The target is a superoxide dismutase family protein from Sphingomonadaceae.

Target sequence: MKQSTAALATLALCGCATLGDIPIERIARVELWQANGTPAGTAMLTAAGDKVTISIAAIGLAEGLHGLHLHMVGTCEGPAFTSAGPHLNPASHQHGTLNPAGSHLGDLPNLTVGKQEAGALSAQIVGTRAAIEASIFDADGTALVIHASADDYVTDPSGNSGTRIACGIFKRS

Starting binder sequence: QDFFFFREDSRELAREYLRLLREDFEDDENFQQFAEQFEQVLEDFDFEEFFRRYPGIRTEKQFYAYILLFLFELVFEQQ

The predicted pose of the binder on its target:
């Protein structure tokens, strides 16, 4: 066992040092809209090395849990947003992080919306930065979609999340 | 038509809104980390820039919603 490097690494890895040592790069931005043109939120896609994070703030939505997913096509034609296609799924898996045959690359945790009709979350997208960017910025583009109901994390193809109530397109930033 | 204009108390209104959001998410540590970042950004918040960005605000509810979005974007501009 080598302990000779632990003392120097420990001093360099105090909480403040680790936060400042890995540059965070903004990759993309999403403006989310409801079908009637009302703003529904903003999302940011960032990377720290190969760790890719999506962060979202949502507004004007009903209190409760909402399914949140990346969809294969970067178009948001209302009122149903069916133009966004199915969940982003380059590996041809089933839906659901709790499904043994899952998950979609586009499967994200549910967004919780509170009494103020607002919520925010961050989630890591699983994969390398290069693979994730290639999937998001392909010829078709990618949409971020908020659903009316909670994702159950198991049921193919969409986790019983219900209708699509907000949509936005990933734009490089 | 009523407009929600830039006011001397706009920062205090934004702080009250963040307090309400913290109550909504009192057991959500991820959200509390966001709220701390929002409070830091709010210290030097440029309300004139905010109202230029959102010139059509008519209600307090719209002010709260758009404040959240603007604070959110500023958090990521600092990184």
């Amino acid at each position: 066992m080598k302990q000779s490097t632990a003392a120097l690494a420990t001093l360099a890895l105090c909480g403040c040092a680790t936060l400042g040592d890995i540059p965070i790069e903004r990759i993309a931005r999403v403006e989310l809209w409801q079908a009637n043109g009302t703003p529904a939120g903003t999302a940011m896609l960032t990377a720290a090395g190969d760790k890719v994070t999506i962060s979202i703030a949502a507004i004007g939505l009903a209190e409760g849990l909402h399914g949140l997913h990346l969809h294969m096509v970067g178009t948001c034609e209302g009122p149903a947003f069916t133009s966004a296609g199915p969940h982003l799924n380059p590996a041809s898996h089933q839906h659901g992080t709790l499904n043994p045959a899952g998950s979609h690359l586009g499967d994200l945790p549910n967004l919780t919306v509170g009494k103020q009709e607002a919520g925010a979350l961050s989630a890591q997208i699983v994969g390398t930065r290069a693979a994730i960017e290639a999937s998001i910025f392909d010829a078709d583009g990618t949409a971020l979609v908020i659903h009316a109901s909670a994702d159950d994390y198991v049921t193919d193809p969409s986790g019983n999340s219900g209708t699509r109530i907000a949509c936005g397109i990933f734009k490089r930033s | 038509q009523d407009f929600f204009f830039f006011r001397e108390d706009s920062r205090e209104l934004a702080r009250e809104y963040l307090r309400l959001l913290r109550e909504d998410f009192e057991d959500d540590e991820n959200f509390q980390q966001f709220a701390e970042q929002f409070e830091q950004v709010l210290e030097d918040f440029d309300f004139e820039e905010f109202f230029r960005r959102y010139p059509g605000i008519r209600t307090e509810k719209q002010f709260y919603a758009y404040i959240l979005l603007f604070l959110f974007e500023l958090v990521f501009e600092q990184q």

All structures and effects on binding described here are computed predictions, not laboratory measurements.

## Variant 1

In the Y17->N, D24->L, K61->H variant, predicted binding is far weaker than in the starting design, which remains the running best. No reliable pose emerges. Originally, binder Y17 rests against target Q116, binder D24 hydrogen-bonds to the target backbone at K115 and Q116, and binder K61 forms a salt bridge with target E117. Leucine's side chain cannot hydrogen-bond and histidine is mostly uncharged, so lost polar anchors may be responsible.

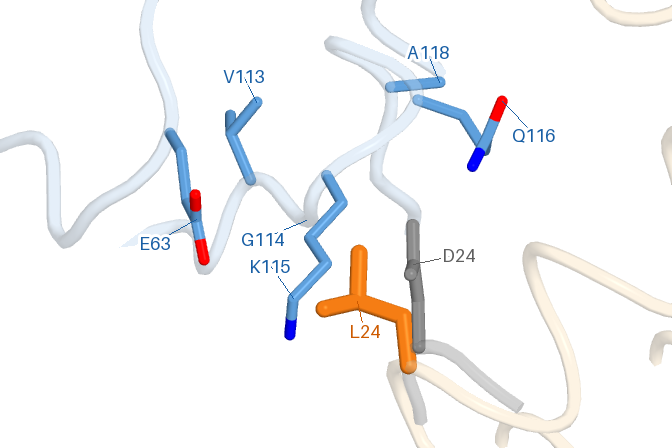
D24->L near target G114, K115 and Q116, laid onto the earlier pose, with the old side chain gray, the new one orange and target residues blue. These views use one predicted model apiece and draw its polar contacts as dashes; the text follows the consensus of the predictions, so the two can differ.

## Variant 2

Modeled next are F25->I and K61->L, which appear to impair binding severely. In the binder's first helix, F25 covers target T112, V113, G114, A118 and G119, a strand surface that the smaller isoleucine only grazes. Leucine at 61 also forfeits the salt bridge to target E117. Either loss could explain the result.

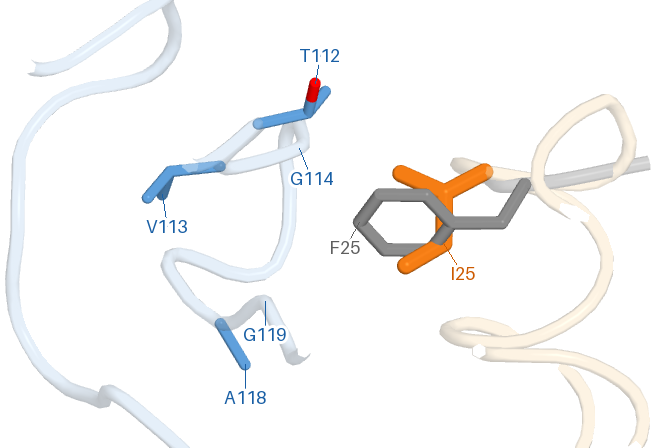
F25->I beside target T112, V113, G114, A118 and G119.

## Variant 3

With N30->Q and Q33->G, predicted binding goes up, and this becomes the running best. In the binder's second helix, N30 hardly reaches target L121 and S122. Glutamine, one methylene longer, lies against both and hydrogen-bonds to the S122 backbone. Position 33 makes no lasting contact before or after, so the added reach at 30 is the likelier cause, though it is not tested alone.

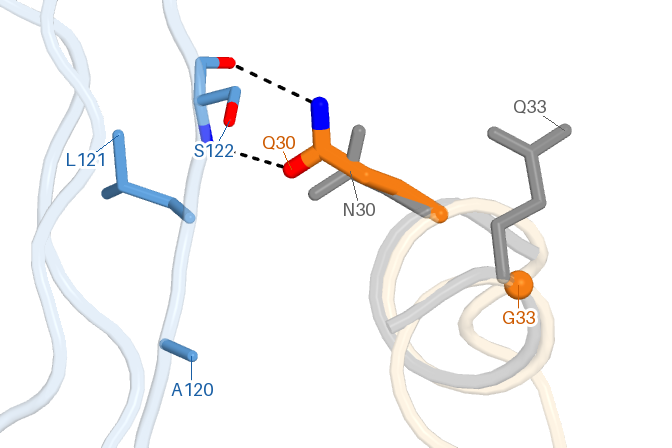
N30->Q and Q33->G near target A120, L121 and S122.

## Variant 4

In the Q30->T, F76->S, Q79->L variant, predicted recognition of the target is poorer than that of the running best. The shorter threonine still touches target S122 but loses the hydrogen bond and the contact with L121. Serine at 76 meets target M44 where phenylalanine met S55, while position 79 stays against target I24. The pose also shifts, making blame hard to assign.

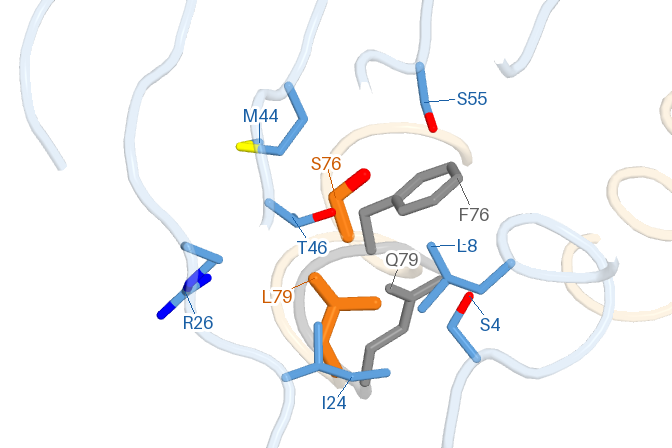
F76->S and Q79->L near target I24, M44, T46 and S55.

## Variant 5

With L20->K, A35->L and I57->V, modeled binding holds steady versus the running best, which is retained. Lysine lies against target Q116 as leucine did, plausibly using the hydrocarbon part of its side chain. Binder positions 35 and 57 have no lasting target contact in either form.

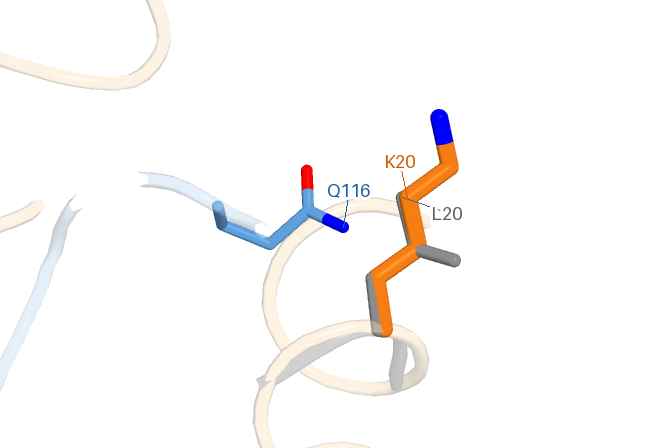
L20->K beside target Q116, with the old binder laid onto the new pose.

## Variant 6

The L21->M, L69->E, F72->W variant's engagement with the target is predicted to fade sharply, leaving no dependable pose. In the running best, binder L21 touches target Q116, while L69 and F72 of the fourth helix cover target G41, T42, S55, I56, A57 and I59. Burying a charge on this largely nonpolar patch would be costly, and tryptophan may be too bulky for it.

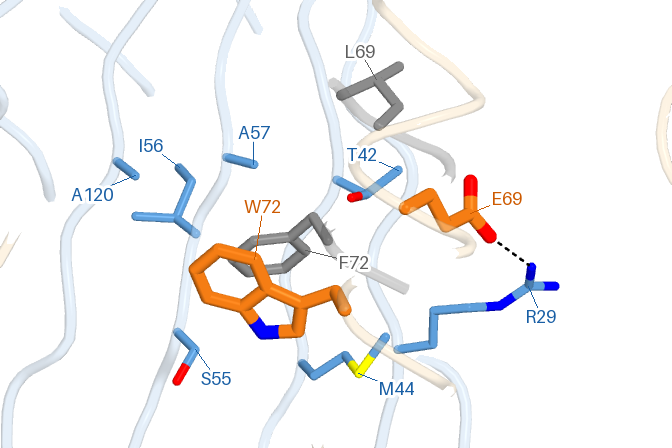
F72->W and L69->E near target T42, S55, I56 and A57.

## Variant 7

In the F31->V, F34->Y, Y64->L variant, the computed association is far weaker than in the running best. Both binder phenylalanines rest on target A120, which valine scarcely reaches. Tyrosine at 34 keeps that contact and hydrogen-bonds to target S122, but leaves L121. Position 64 makes no steady contact either way. Thinner coverage of this strand may outweigh the new bond.

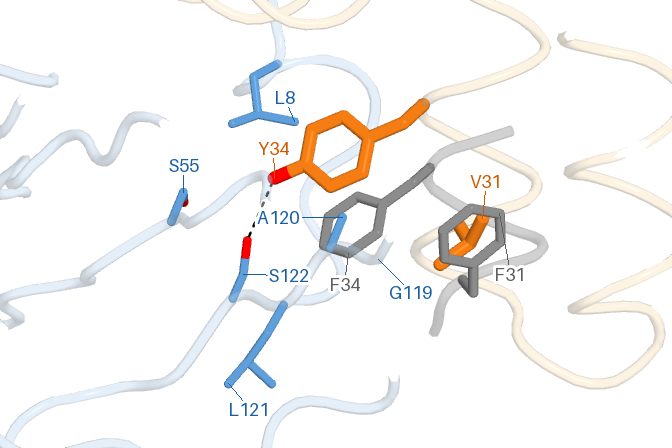
F34->Y and F31->V beside target A120, L121 and S122.

## Variant 8

Here the model is given Q30->H, F34->Y and F72->Q, which appear to impair binding greatly. Histidine loses the hydrogen bond to target S122, and tyrosine trades target L121 for S55. Glutamine at 72 hydrogen-bonds to target T42 and A57 but gives up the ring's contacts with S55 and I56, and the pose moves. The new bonds do not seem to repay these losses.

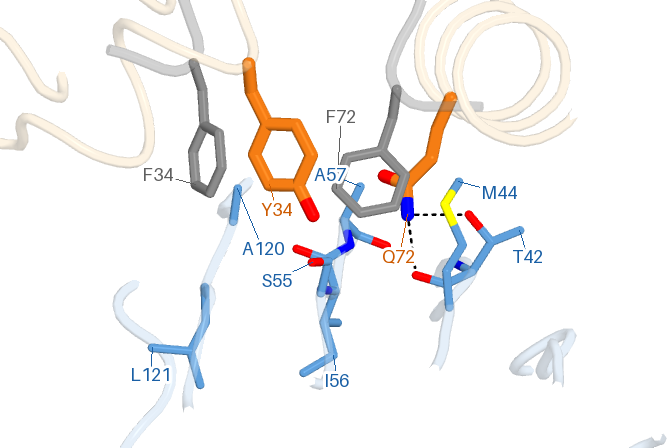
F72->Q and F34->Y near target T42, S55, A57 and A120.

## Variant 9

With L21->M, F34->K and L69->H, predicted binding goes down steeply, and no pose is trustworthy. The original binder residues contact target Q116, the A120 and L121 pair, and the patch around A57 and I59, respectively. A polar histidine ring may suit that patch poorly, but L21->M also appears in variant 6 and cannot be cleared.

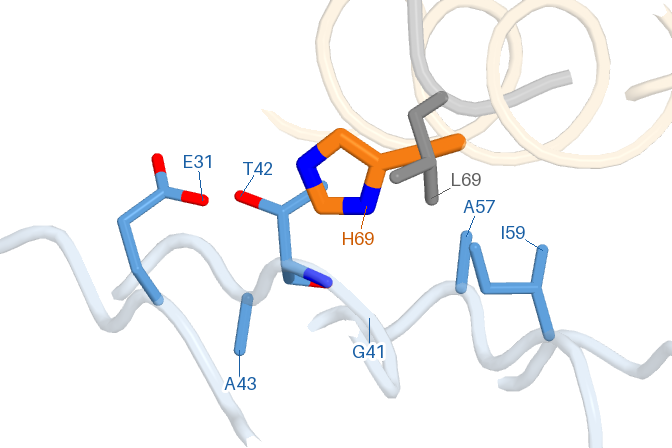
L69->H near target G41, T42, A57 and I59, laid onto the earlier pose.

## Variant 10

In the L20->V, L69->M, F72->Y variant, modeled recognition is much poorer than that of the running best, again without a credible pose. Valine shortens the side chain facing target Q116. Methionine and tyrosine are conservative substitutions, which suggests that the surface around target A57 may demand a precise shape as well as hydrophobicity.

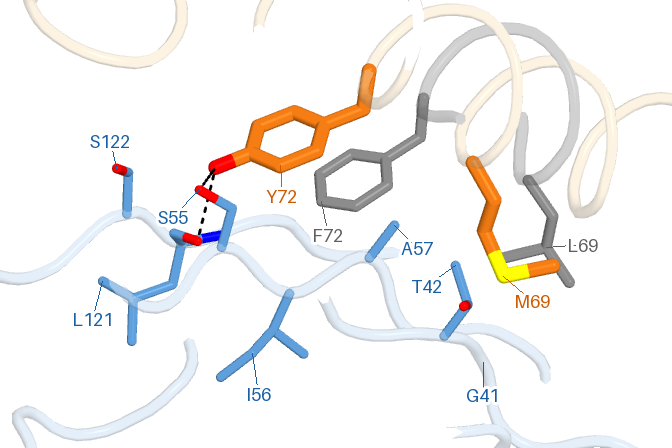
F72->Y and L69->M near target G41, T42, S55, A57 and L121.

## Variant 11

With F31->Y and F34->K, predicted binding is about level with the running best, which stays in place. Tyrosine preserves the contact with target A120. Lysine spans target A120 and L121 as phenylalanine did, and adds a hydrogen bond to S122. Position 34 therefore need not be aromatic, and F34->K alone is unlikely to explain variant 9.

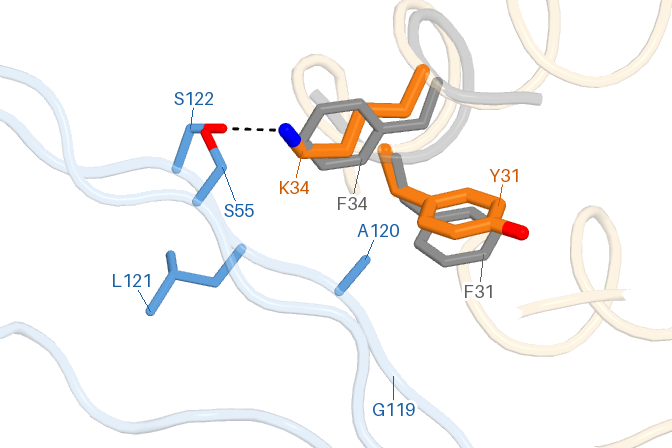
F34->K and F31->Y beside target A120, L121 and S122.

## Variant 12

The L20->Q, A65->G, F76->L variant's engagement with the target likely intensifies, making it the new running best. Glutamine keeps the contact with target Q116, while glycine mostly withdraws from target I59. Leucine at 76 touches both target M44 and S55, where phenylalanine reached only S55. Elsewhere, binder R53 gains a salt bridge to target E31, and binder E73 a hydrogen bond to target T42. The helices may be seating better, but no single substitution can take credit.

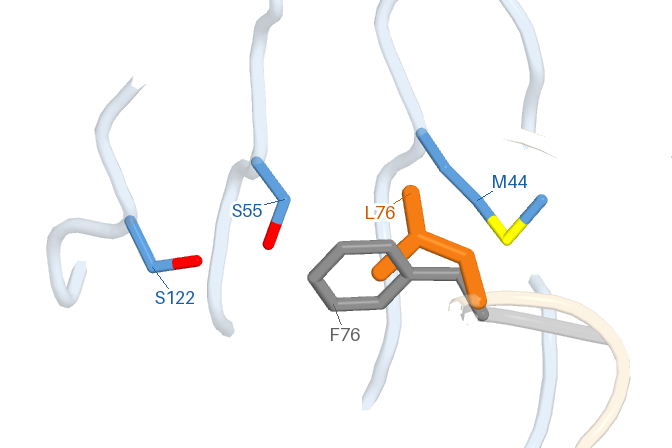
F76->L beside target M44 and S55.

## Variant 13

In the F4->S, E36->R variant, predicted binding is about as strong as in the running best, so neither substitution is kept. Binder positions 4, in a loop, and 36, in the second helix, make no lasting target contact before or after. That probably explains why removing a ring and reversing a charge matter so little.

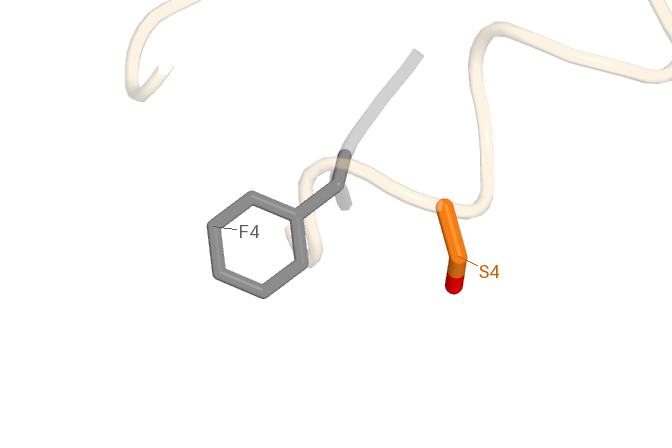
F4->S, with no target residue close enough to be drawn.

## Variant 14

Modeled in this case are Q20->R and E49->A, which appear to leave binding essentially unaffected and are not carried forward. Arginine rests against target Q116 much as glutamine does, consistent with a tolerance for long side chains there. Binder position 49, in the third helix, has no steady target contact with either residue.

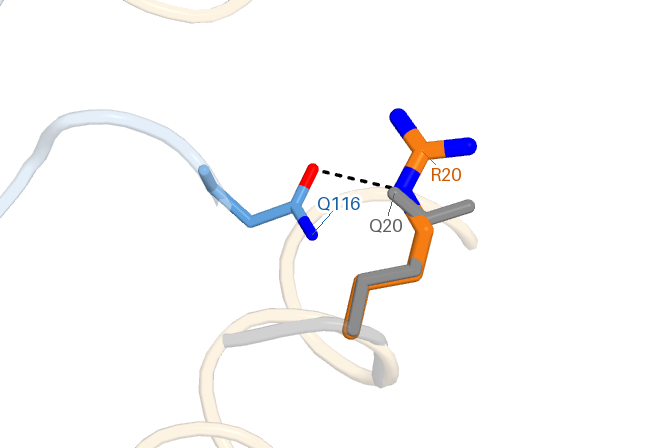
Q20->R beside target Q116.

## Variant 15

With F6->D, Y64->E and L68->F, computed binding stays put, as does the running best. Binder positions 6 and 64 do not engage the target. Phenylalanine at 68 settles against target A57, I59, A118 and G119, a surface leucine only brushes. The contacts do not explain why this fuller packing brings no gain.

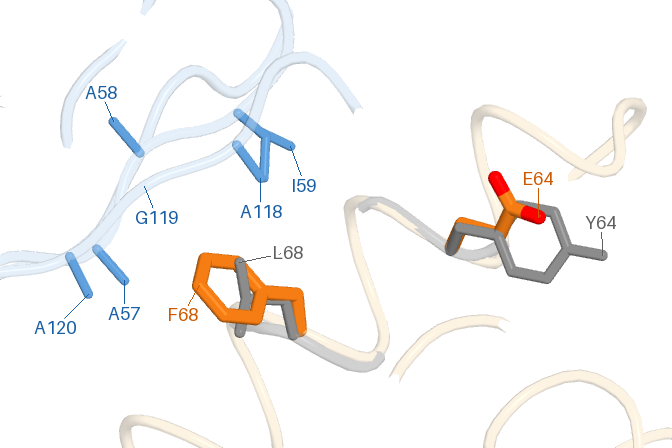
L68->F and Y64->E near target A57, I59, A118 and G119.

## Variant 16

In the Y17->T, F34->L variant, predicted recognition is far poorer than that of the running best. Threonine no longer reaches target Q116, and leucine loses target L121 while only skimming A120. The salt bridge from binder R53 to target E31 also disappears. Both replacements may simply be too short.

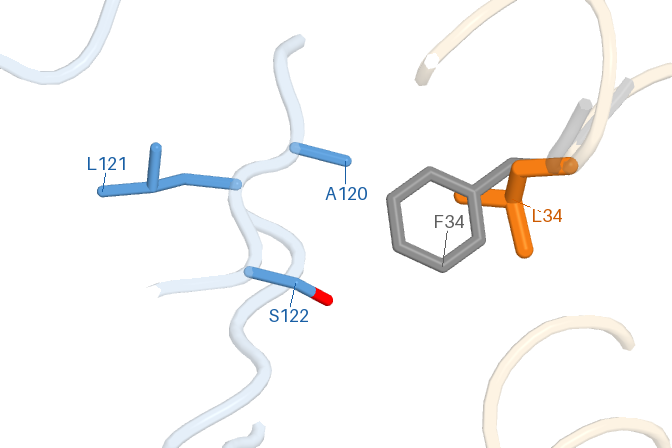
F34->L beside target A120, L121 and S122.

## Variant 17

With Y17->T, F31->W and Y66->L, modeled binding deteriorates markedly versus the running best. Threonine again loses target Q116. Tryptophan extends from target A120 onto G119, but binder F34 loses A120, perhaps through crowding. Leucine at 66 keeps target P39 and lets go of I59. Sharing Y17->T with variant 16 casts suspicion on that substitution without isolating it.

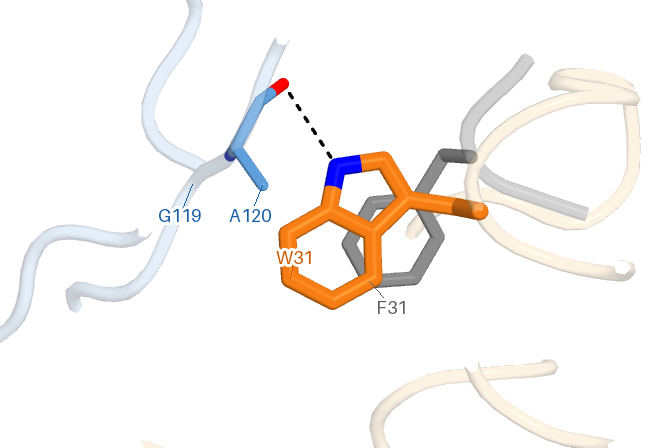
F31->W beside target G119 and A120.

## Variant 18

The Q20->R, F31->M, I57->V variant's engagement with the target likely remains steady, and the running best stands. Arginine adds a hydrogen bond to target Q116, methionine preserves the contact with target A120, and position 57 still makes no lasting contact. Losses elsewhere, including the salt bridge from binder R53 to target E31, may offset the new bond.

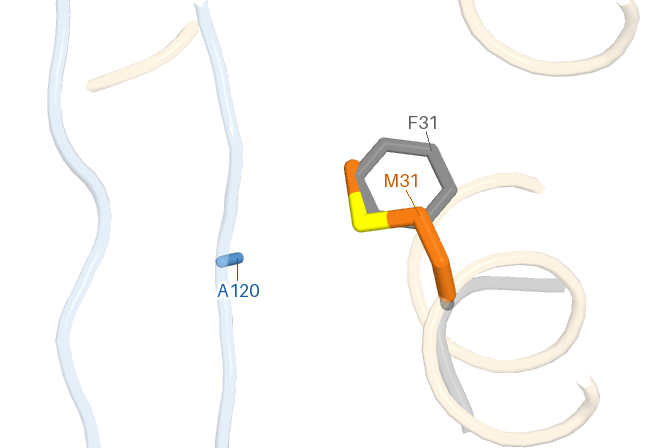
F31->M beside target A120.

## What the target wants

The overall best is variant 12, which carries L20->Q, N30->Q, Q33->G, A65->G and F76->L. It has a confidently modeled interface and is predicted to bind far better than the starting design.

Final binder sequence: QDFFFFREDSRELAREYLRQLREDFEDDEQFQGFAEQFEQVLEDFDFEEFFRRYPGIRTEKQFYGYILLFLFELVLEQQ

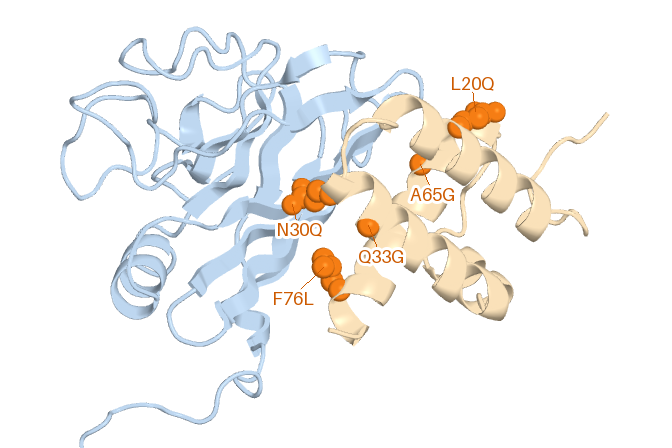
The final complex, with the target pale blue, the binder pale orange and side chains that differ from the start as orange spheres.

The predictions favor close nonpolar coverage of the target's strands, though combined substitutions leave individual contributions uncertain. Binder L69 and F72 cover the patch around target A57, F25 covers the surface around G114 and G119, and L76 meets M44 and S55. Beside target A120, phenylalanine, tyrosine or methionine serves at binder position 31. Position 34 seems to need a side chain that also reaches target L121, as phenylalanine and lysine do.

Around this core, the favored polar contacts join binder Q30 to the backbone of target S122, and binder D24 to that of target K115 and Q116. Binder K61, R53 and E77 pair with the opposite charges of target E117, E31 and R29, respectively. Target Q116 is best met by binder Y17 and L21, along with leucine or a long polar residue at 20.

The predictions argue against shortening binder residues 17, 25 or 30, removing the charge at 61, or replacing L69 or F72, even conservatively. Extra hydrogen bonds are not expected to help when they come at the expense of packing.